# Redesigning a nanobody against a bacterial THUMP domain-containing protein

Our target is a bacterial THUMP domain-containing protein: MKEWNVVITAREGFFKEAGGMLEQFGPVSKTGFFNILVMHVEDPFLMMEKLREQQATEPAATRFLSRVMPVTHTFTFQTPAIFEEKARETVSPWIPGLAAKGFHVRMHRRGFKGKISSMEEERFLDIFILDALERAGTPGHITFEDPDAIIVVETIGQRAGLSLWTREELQRYPLLHLD

We start from this nanobody, numbered sequentially along its chain: QVQLQESGGGLVQAGGSLRLSCAASGNISNLYRMGWYRQAPGKERELVASIIITGTTNYADSVKGRFTISRDNAKNTVYLQMNSLKPEDTAVYYCAANELYNPYYGRDDVGRVRYWGQGTQVTVSS

The predicted pose of the binder on its target:
């Protein structure tokens, strides 16, 4: 599995242009999934800042991109059960920061068709986090409108990447495109 | 879209027991939290017990050790077993429920009860 820490969705019709534009930040790899590119970038948040600045001053320069999604934690998995185990472990350190807040899990699944459902895994993680918050005496709730945070899950074949985005970061980085 | 129907209330002597039931019907697949509130004459409605779909429970201090909430997911029914009843437990008991997902709820909706039953009277005589 090729290592990556950024997942890119190219705007339809602009796959080659998106890849070409992103090469300024490092090598860009195809994934075999429609309009999906990946990168390994030393500083993905610096990349997001540069893209934000470029989008603000020269919107045409980023017109090829639909979403740019950094992930902060990655793992490999061979089965749905292993995915769920490792995803629980990955999100657990974030749970205290969600105390009494509105959030949801957003999964973009690529691979494991018919074996992993994004809706089922979102529900699994949502309930796992909510139950932990309940046990801690600081219950949260699921919010889609104006959430305090979103946990993103990106899968490409047997590799998952996860990240947590706060309200401030969601507002700062339009290219996360999580609406 | 969700209807809650309570049963099992009545008159009981102090020290006795009652079991309340609450059956949920309608679009119930999205229910997350169910529970019981009570309202005595002249008092505000207060949480008695709640249970989420994972089985984690919460109890008011005044009922801990005497009341047990349980959930039968196959029947979409929540029970409140009330033991060692006291006159102070006299109230109308309301079943309550929240949804897991509601696209119209924001972060300000934490703890908000979406659905209420009609209530069932519990009277504990001395």
């Amino acid at each position: 599995m090729k290592e990556w820490n950024v997942v890119i969705t190219a705007r339809e019709g602009f796959f080659k242009e998106a890849g070409g534009m992103l090469e300024q930040f490092g090598p860009v790899s195809k994934t075999g999934f429609f309009n999906i590119l990946v990168m390994h970038v030393e500083d993905p948040f610096l990349m997001m800042e540069k893209l934000r600045e470029q989008q603000a001053t020269e919107p045409a320069a980023t017109r090829f991109l639909s979403r740019v999604m950094p992930v902060t934690h990655t793992f490999t998995f061979q089965t749905p059960a292993i995915f769920e185990e490792k995803a629980r472990e990955t999100v657990s350190p974030w749970i205290p920061g969600l105390a009494a807040k509105g959030f949801h899990v957003r999964m973009h699944r690529r691979g494991f068709k018919g074996k992993i459902s994004s809706m089922e895994e979102e529900r699994f993680l949502d309930i796992f986090i909510l139950d932990a918050l309940e046990r801690a005496g600081t219950p949260g709730h699921i919010t889609f409108e104006d959430p305090d945070a979103i946990i993103v899950v990106e899968t490409i074949g047997q590799r998952a990447g996860l990240s947590l985005w706060t309200r401030e970061e969601l507002q700062r980085y339009p290219l996360l495109h999580l609406d | 879209q969700v209807q809650l129907q309570e049963s099992g209330g009545g008159l009981v002597q102090a020290g006795g027991s009652l079991r309340l039931s609450c059956a949920a019907s309608g679009n119930i697949s999205n229910l997350y939290r169910m529970g019981w509130y009570r309202q005595a004459p002249g008092k505000e409605r207060e949480l008695v017990a709640s249970i989420i779909i994972t089985g984690t429970t919460n109890y008011a201090d005044s009922v801990k050790g005497r009341f047990t909430i349980s959930r039968d997911n196959a029947k979409n029914t929540v029970y409140l077993q009330m033991n060692s009843l006291k006159p102070e437990d006299t109230a109308v008991y309301y079943c309550a429920a929240n949804e897991l997902y509601n696209p119209y709820y924001g972060r300000d909706d934490v703890g908000r009860v979406r659905y209420w039953g009609q209530g069932t009277q519990v009277t504990v005589s001395s």

Every structure and binding change here is a computational prediction, untested by measurement.

## CDR1, CDR2 and the acidic helix

We begin with two nanobody replacements, T to D at position 56 and D to Q at position 109. Predicted affinity falls sharply. In the parent, our best design at any given point, T56 hydrogen-bonds to target D131 and rests against E134, while D109 only grazes target H141. The variant cannot be placed reliably, but an aspartate beside those acids would plausibly be repelled.

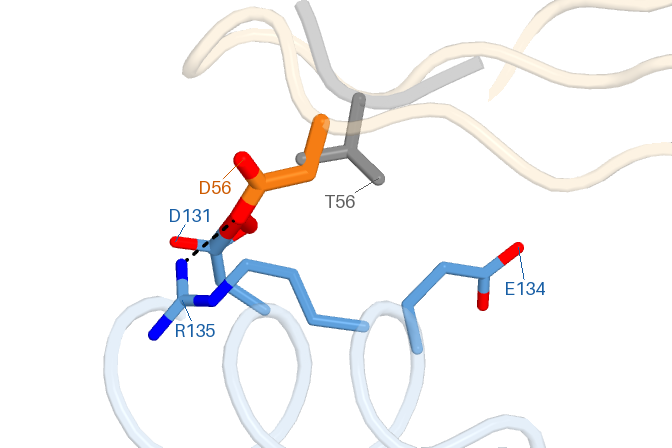
T to D at position 56 near target D131, E134 and R135, with the old side chain gray, the new one orange and target residues blue. Only one of the repeated predictions is pictured each time, with dashes for its possible hydrogen bonds; the text goes by what most predictions agree on, which may be fewer bonds.

Next we combine Y to E at position 32, T to I at 54 and N to Y at 102. This is predicted to be very harmful. Y32 normally lies against target L130, T54 hydrogen-bonds to target D131, and N102 has no lasting partner. No dependable pose emerges, so we can only suspect the charge beside a leucine and the missing threonine hydroxyl.

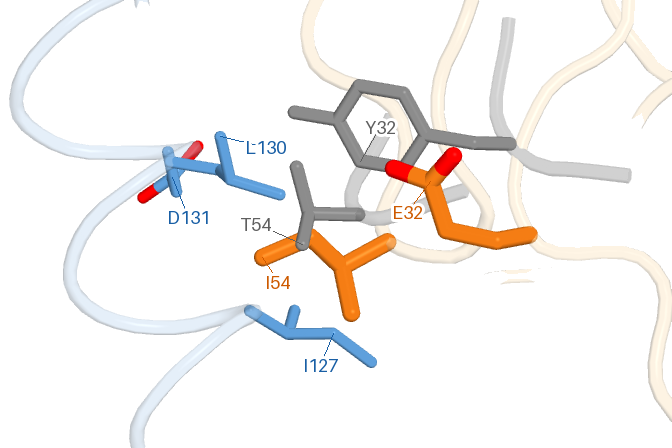
T to I at position 54 and Y to E at 32, with target I127, L130 and D131.

Now take I to K at position 53, Y to S at 101 and R to I at 107. Expected affinity drops steeply, and the binding geometry becomes uncertain. In the parent, I53 meets target I127, Y101 hydrogen-bonds to target D126 while touching I142 and F144, and R107 pairs with target D146. Hydrophobic surface and a salt bridge go together, so we cannot apportion the blame.

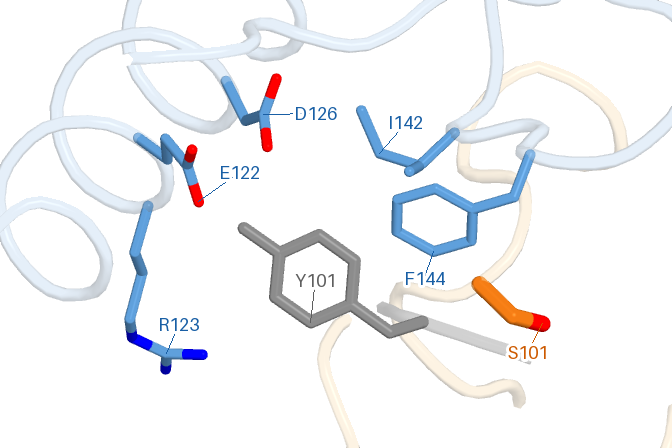
Y to S at position 101, laid onto the parent's pose, with target D126, I142 and F144.

What about T to R at position 56, with P to V at 103? The pair is expected to reduce affinity greatly, leaving no trustworthy pose. P103 only skims target E145, whereas T56 bonds to target D131. Both charges have now fared badly at 56, so a small hydroxyl-bearing residue may suit it best, though neither was tried alone.

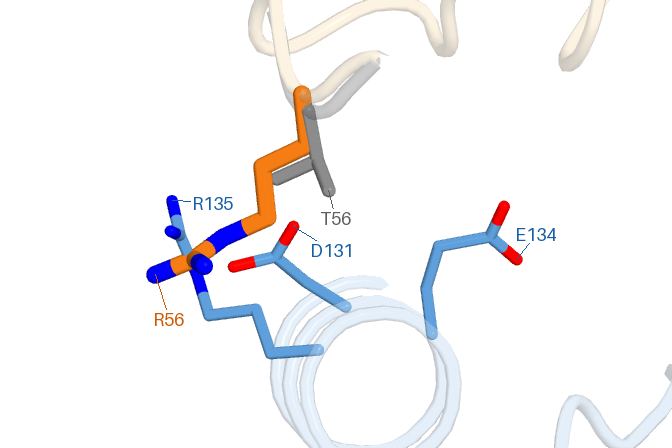
T to R at position 56, laid onto the parent's pose, with target D131, E134 and R135.

## CDR3 and the target loop

Our next variant carries Y to L at position 101, D to N at 108 and D to G at 109. Predicted affinity falls. Leucine still meets target I142 and F144 but cannot hydrogen-bond to D126, a likely cost. Positions 108 and 109 make little contact before or after. Elsewhere, binder L100 gains target I142, and V110 loses target H141.

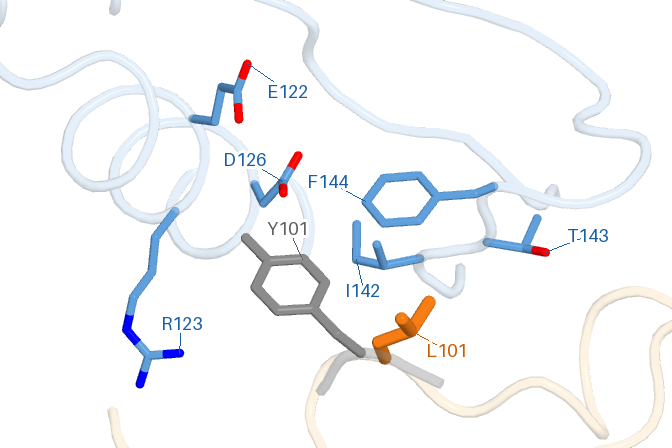
Y to L at position 101, with target D126, I142 and F144.

Consider Y to F at position 32 with V to K at 110. This is predicted to be helpful, and it becomes the parent. F32 still lies against target L130, and K110 replaces valine against target H141, so the contacts do not explain the gain. Perhaps the less polar ring suits leucine, or lysine suits the nearby target acids E145 and D146.

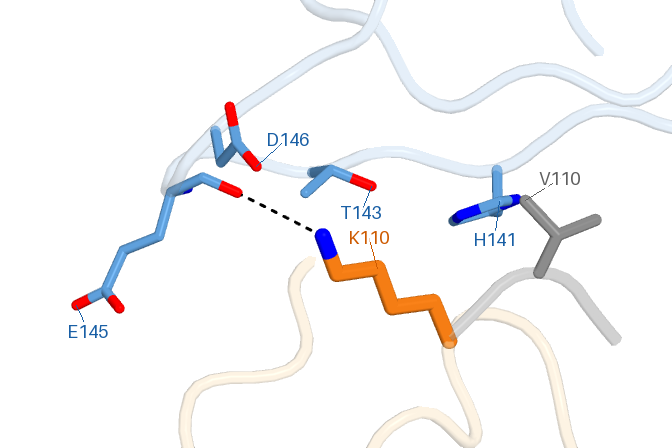
V to K at position 110, the old binder laid onto the new pose, with target H141, E145 and D146.

To that we add S to Y at position 29, P to S at 103 and Y to P at 105. Predicted affinity rises, and we carry all three forward. Where P103 had no steady partner, S103 hydrogen-bonds to the backbone of target F144, and binder D108 now bonds to target T143. P105 newly grazes target E145, while position 29 still only brushes target R123. Moving the proline may help CDR3 settle along the target loop, though no replacement is isolated.

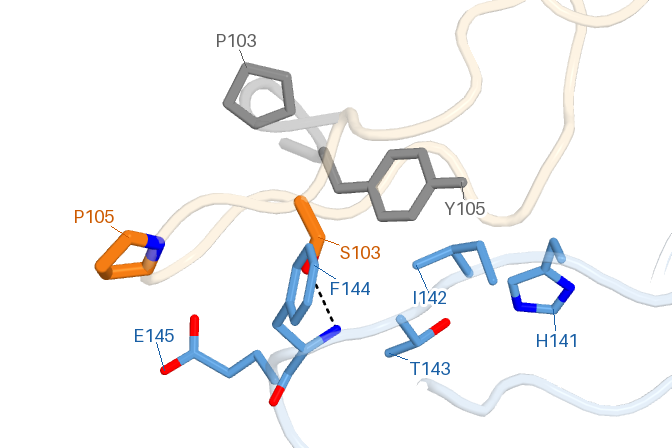
P to S at position 103 and Y to P at 105, with target T143, F144 and E145.

## The hydrophobic patch on the helix

From this parent, we try L to G at position 100 and G to L at 111. The combination is predicted to be strongly harmful. Glycine gives up L100's contacts with target R123 and I127, probably leaving a gap, and L111 loses glycine's faint touch on target H141. The binder shifts and finds other contacts, but D108 leaves target T143 and K110 leaves target H141.

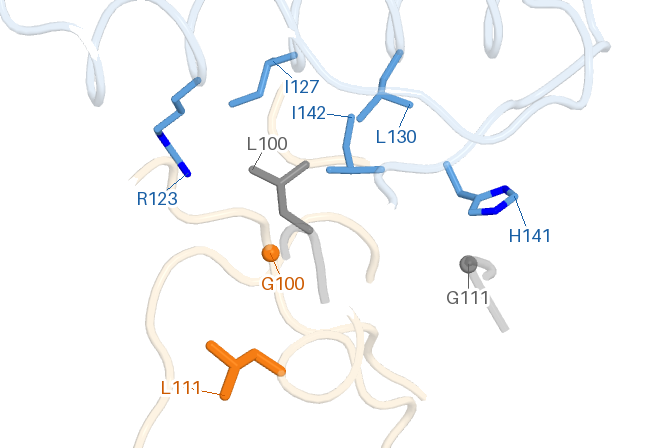
L to G at position 100 and G to L at 111, with target R123, I127 and H141.

Here we have F to Y at position 32, R to K at 33 and L to V at 100. Together they are expected to reduce affinity substantially. Y32 keeps its contact with target L130, and K33 keeps the salt bridge to target E134. The shorter V100 reaches target I127 but misses R123, which may matter. The pose moves, trading the D108 and K110 contacts for others.

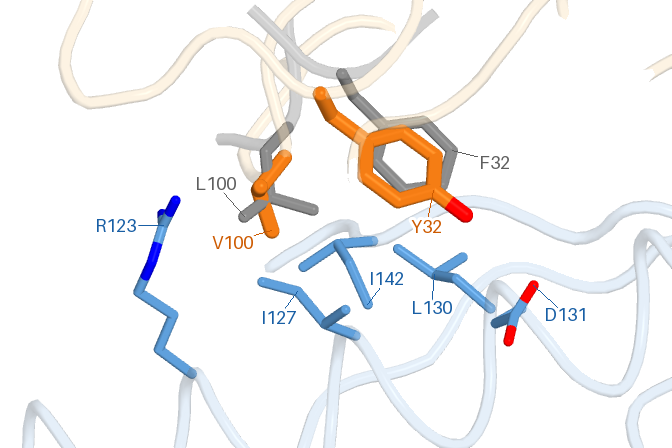
L to V at position 100 and F to Y at 32, with target R123, I127 and L130.

Then come S to I at position 50, T to V at 54 and L to A at 100. Predicted affinity plunges, and no reliable pose is found. Isoleucine adds bulk where S50 skimmed target E134, valine lacks the hydroxyl that bonded to target D131, and alanine is probably too short for target R123 and I127. Any of these could contribute.

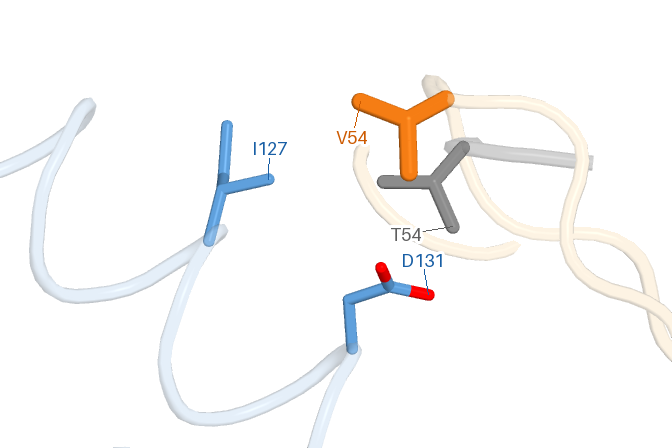
T to V at position 54, with target I127 and D131.

## Contacts spanning helix and loop

Suppose we make Y to R at position 101 and D to K at 108. This is predicted to be harmful. R101 exchanges tyrosine's hydrogen bond for salt bridges to target E122 and D126, and still touches I142 and F144. But K108 loses the bond to target T143, and K110 leaves target H141. The new charge pairs apparently do not compensate.

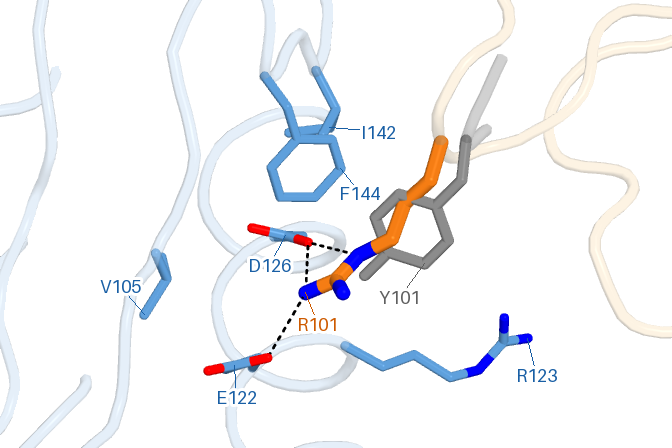
Y to R at position 101, with target E122, D126, I142 and F144.

We turn to Y to F at position 29 and F to Y at 32. Predicted affinity falls a long way, with no dependable pose. In the parent, Y29 scarcely reaches target R123 and F32 rests on target L130. Since the starting design accommodated Y32, these contacts leave the size of the loss unexplained.

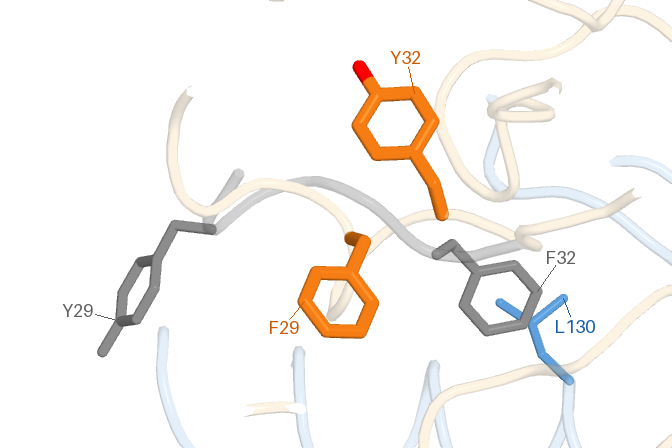
Y to F at position 29 and F to Y at 32, laid onto the parent's pose, with target L130.

Another variant pairs T to S at position 54 with G to V at 106. It is expected to reduce affinity. Serine preserves the hydrogen bond to target D131, but V106 loses glycine's backbone bond to target E145. The binder shifts, and D108 and K110 disengage. Glycine may permit a backbone shape that valine resists.

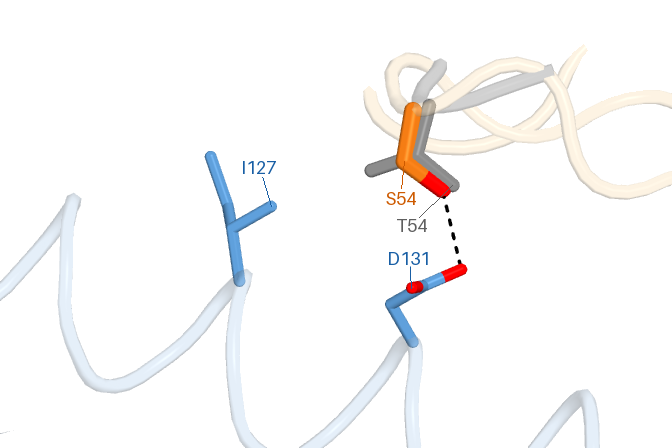
T to S at position 54, with target I127 and D131.

Now try L to I at position 100, Y to F at 104 and G to I at 106. Predicted affinity declines. I100 keeps target I127 but swaps R123 for L130, and position 104 moves its light touch from target E145 to H141. The backbone bond from 106 to target E145 disappears, and the shifted pose again loses the D108 and K110 contacts, consistent with a need for glycine.

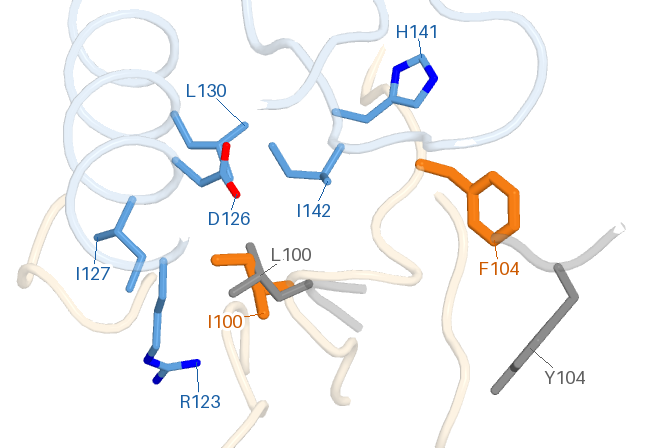
L to I at position 100 and Y to F at 104, with target R123, I127, L130 and H141.

What happens with Y to F at position 101 and Y to R at 104? The pair is predicted to be harmful. F101 stays against target I142 and F144 but has no hydroxyl for D126. R104 settles on target H141, whereas Y104 only grazed target E145, and the pose shifts, detaching D108 and K110. Either the missing hydroxyl or competition for H141 could be responsible.

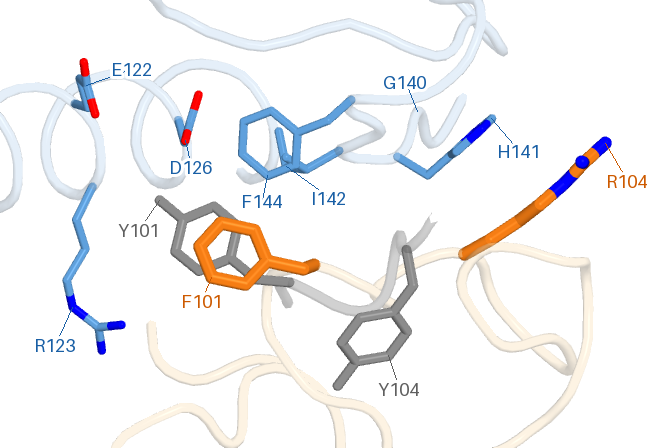
Y to F at position 101 and Y to R at 104, with target D126, H141, I142 and F144.

We also test R to K at position 33 with L to S at 100. Predicted affinity falls heavily. K33 retains the salt bridge to target E134, while S100 loses target I127 and only brushes R123, L130 and I142. Lost hydrophobic packing seems the likelier cause, although we cannot clear lysine.

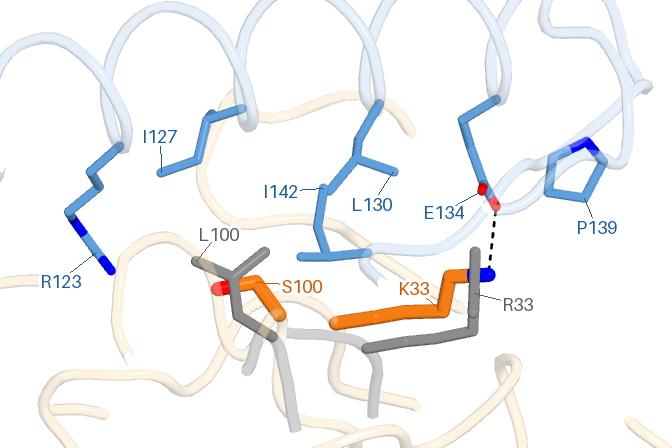
L to S at position 100 and R to K at 33, with target R123, I127 and E134.

## The whole interface

Our best design carries Y29, F32, S103, P105 and K110, which together are expected to enhance affinity greatly over the start: QVQLQESGGGLVQAGGSLRLSCAASGNIYNLFRMGWYRQAPGKERELVASIIITGTTNYADSVKGRFTISRDNAKNTVYLQMNSLKPEDTAVYYCAANELYNSYPGRDDKGRVRYWGQGTQVTVSS

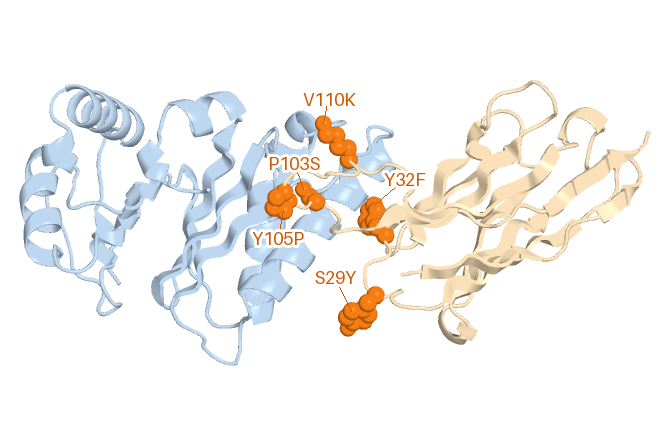
The final complex, with the target pale blue, the binder pale orange and side chains that differ from the start as orange spheres.

So what does this target want? Our replacements always came in groups, so each preference is an inference. Along the target helix, the predictions favor small hydroxyl side chains at binder positions 54 and 56 for D131, and arginine at 33 for E134, with I52 resting against both acids. They also favor hydrophobic F32, I53 and L100 around target I127 and L130. Along the target loop, they favor S103, G106 and D108 for hydrogen bonds, and K110 beside target H141. Binder Y101 links the two regions, its hydroxyl on target D126 and its ring against I142 and F144.

The predictions argue against charging position 56, removing the hydroxyl at 54 or 101, shrinking L100, or putting a branched residue at 106. Even conservative replacements deserve caution when they pull CDR3 away from target T143 and H141.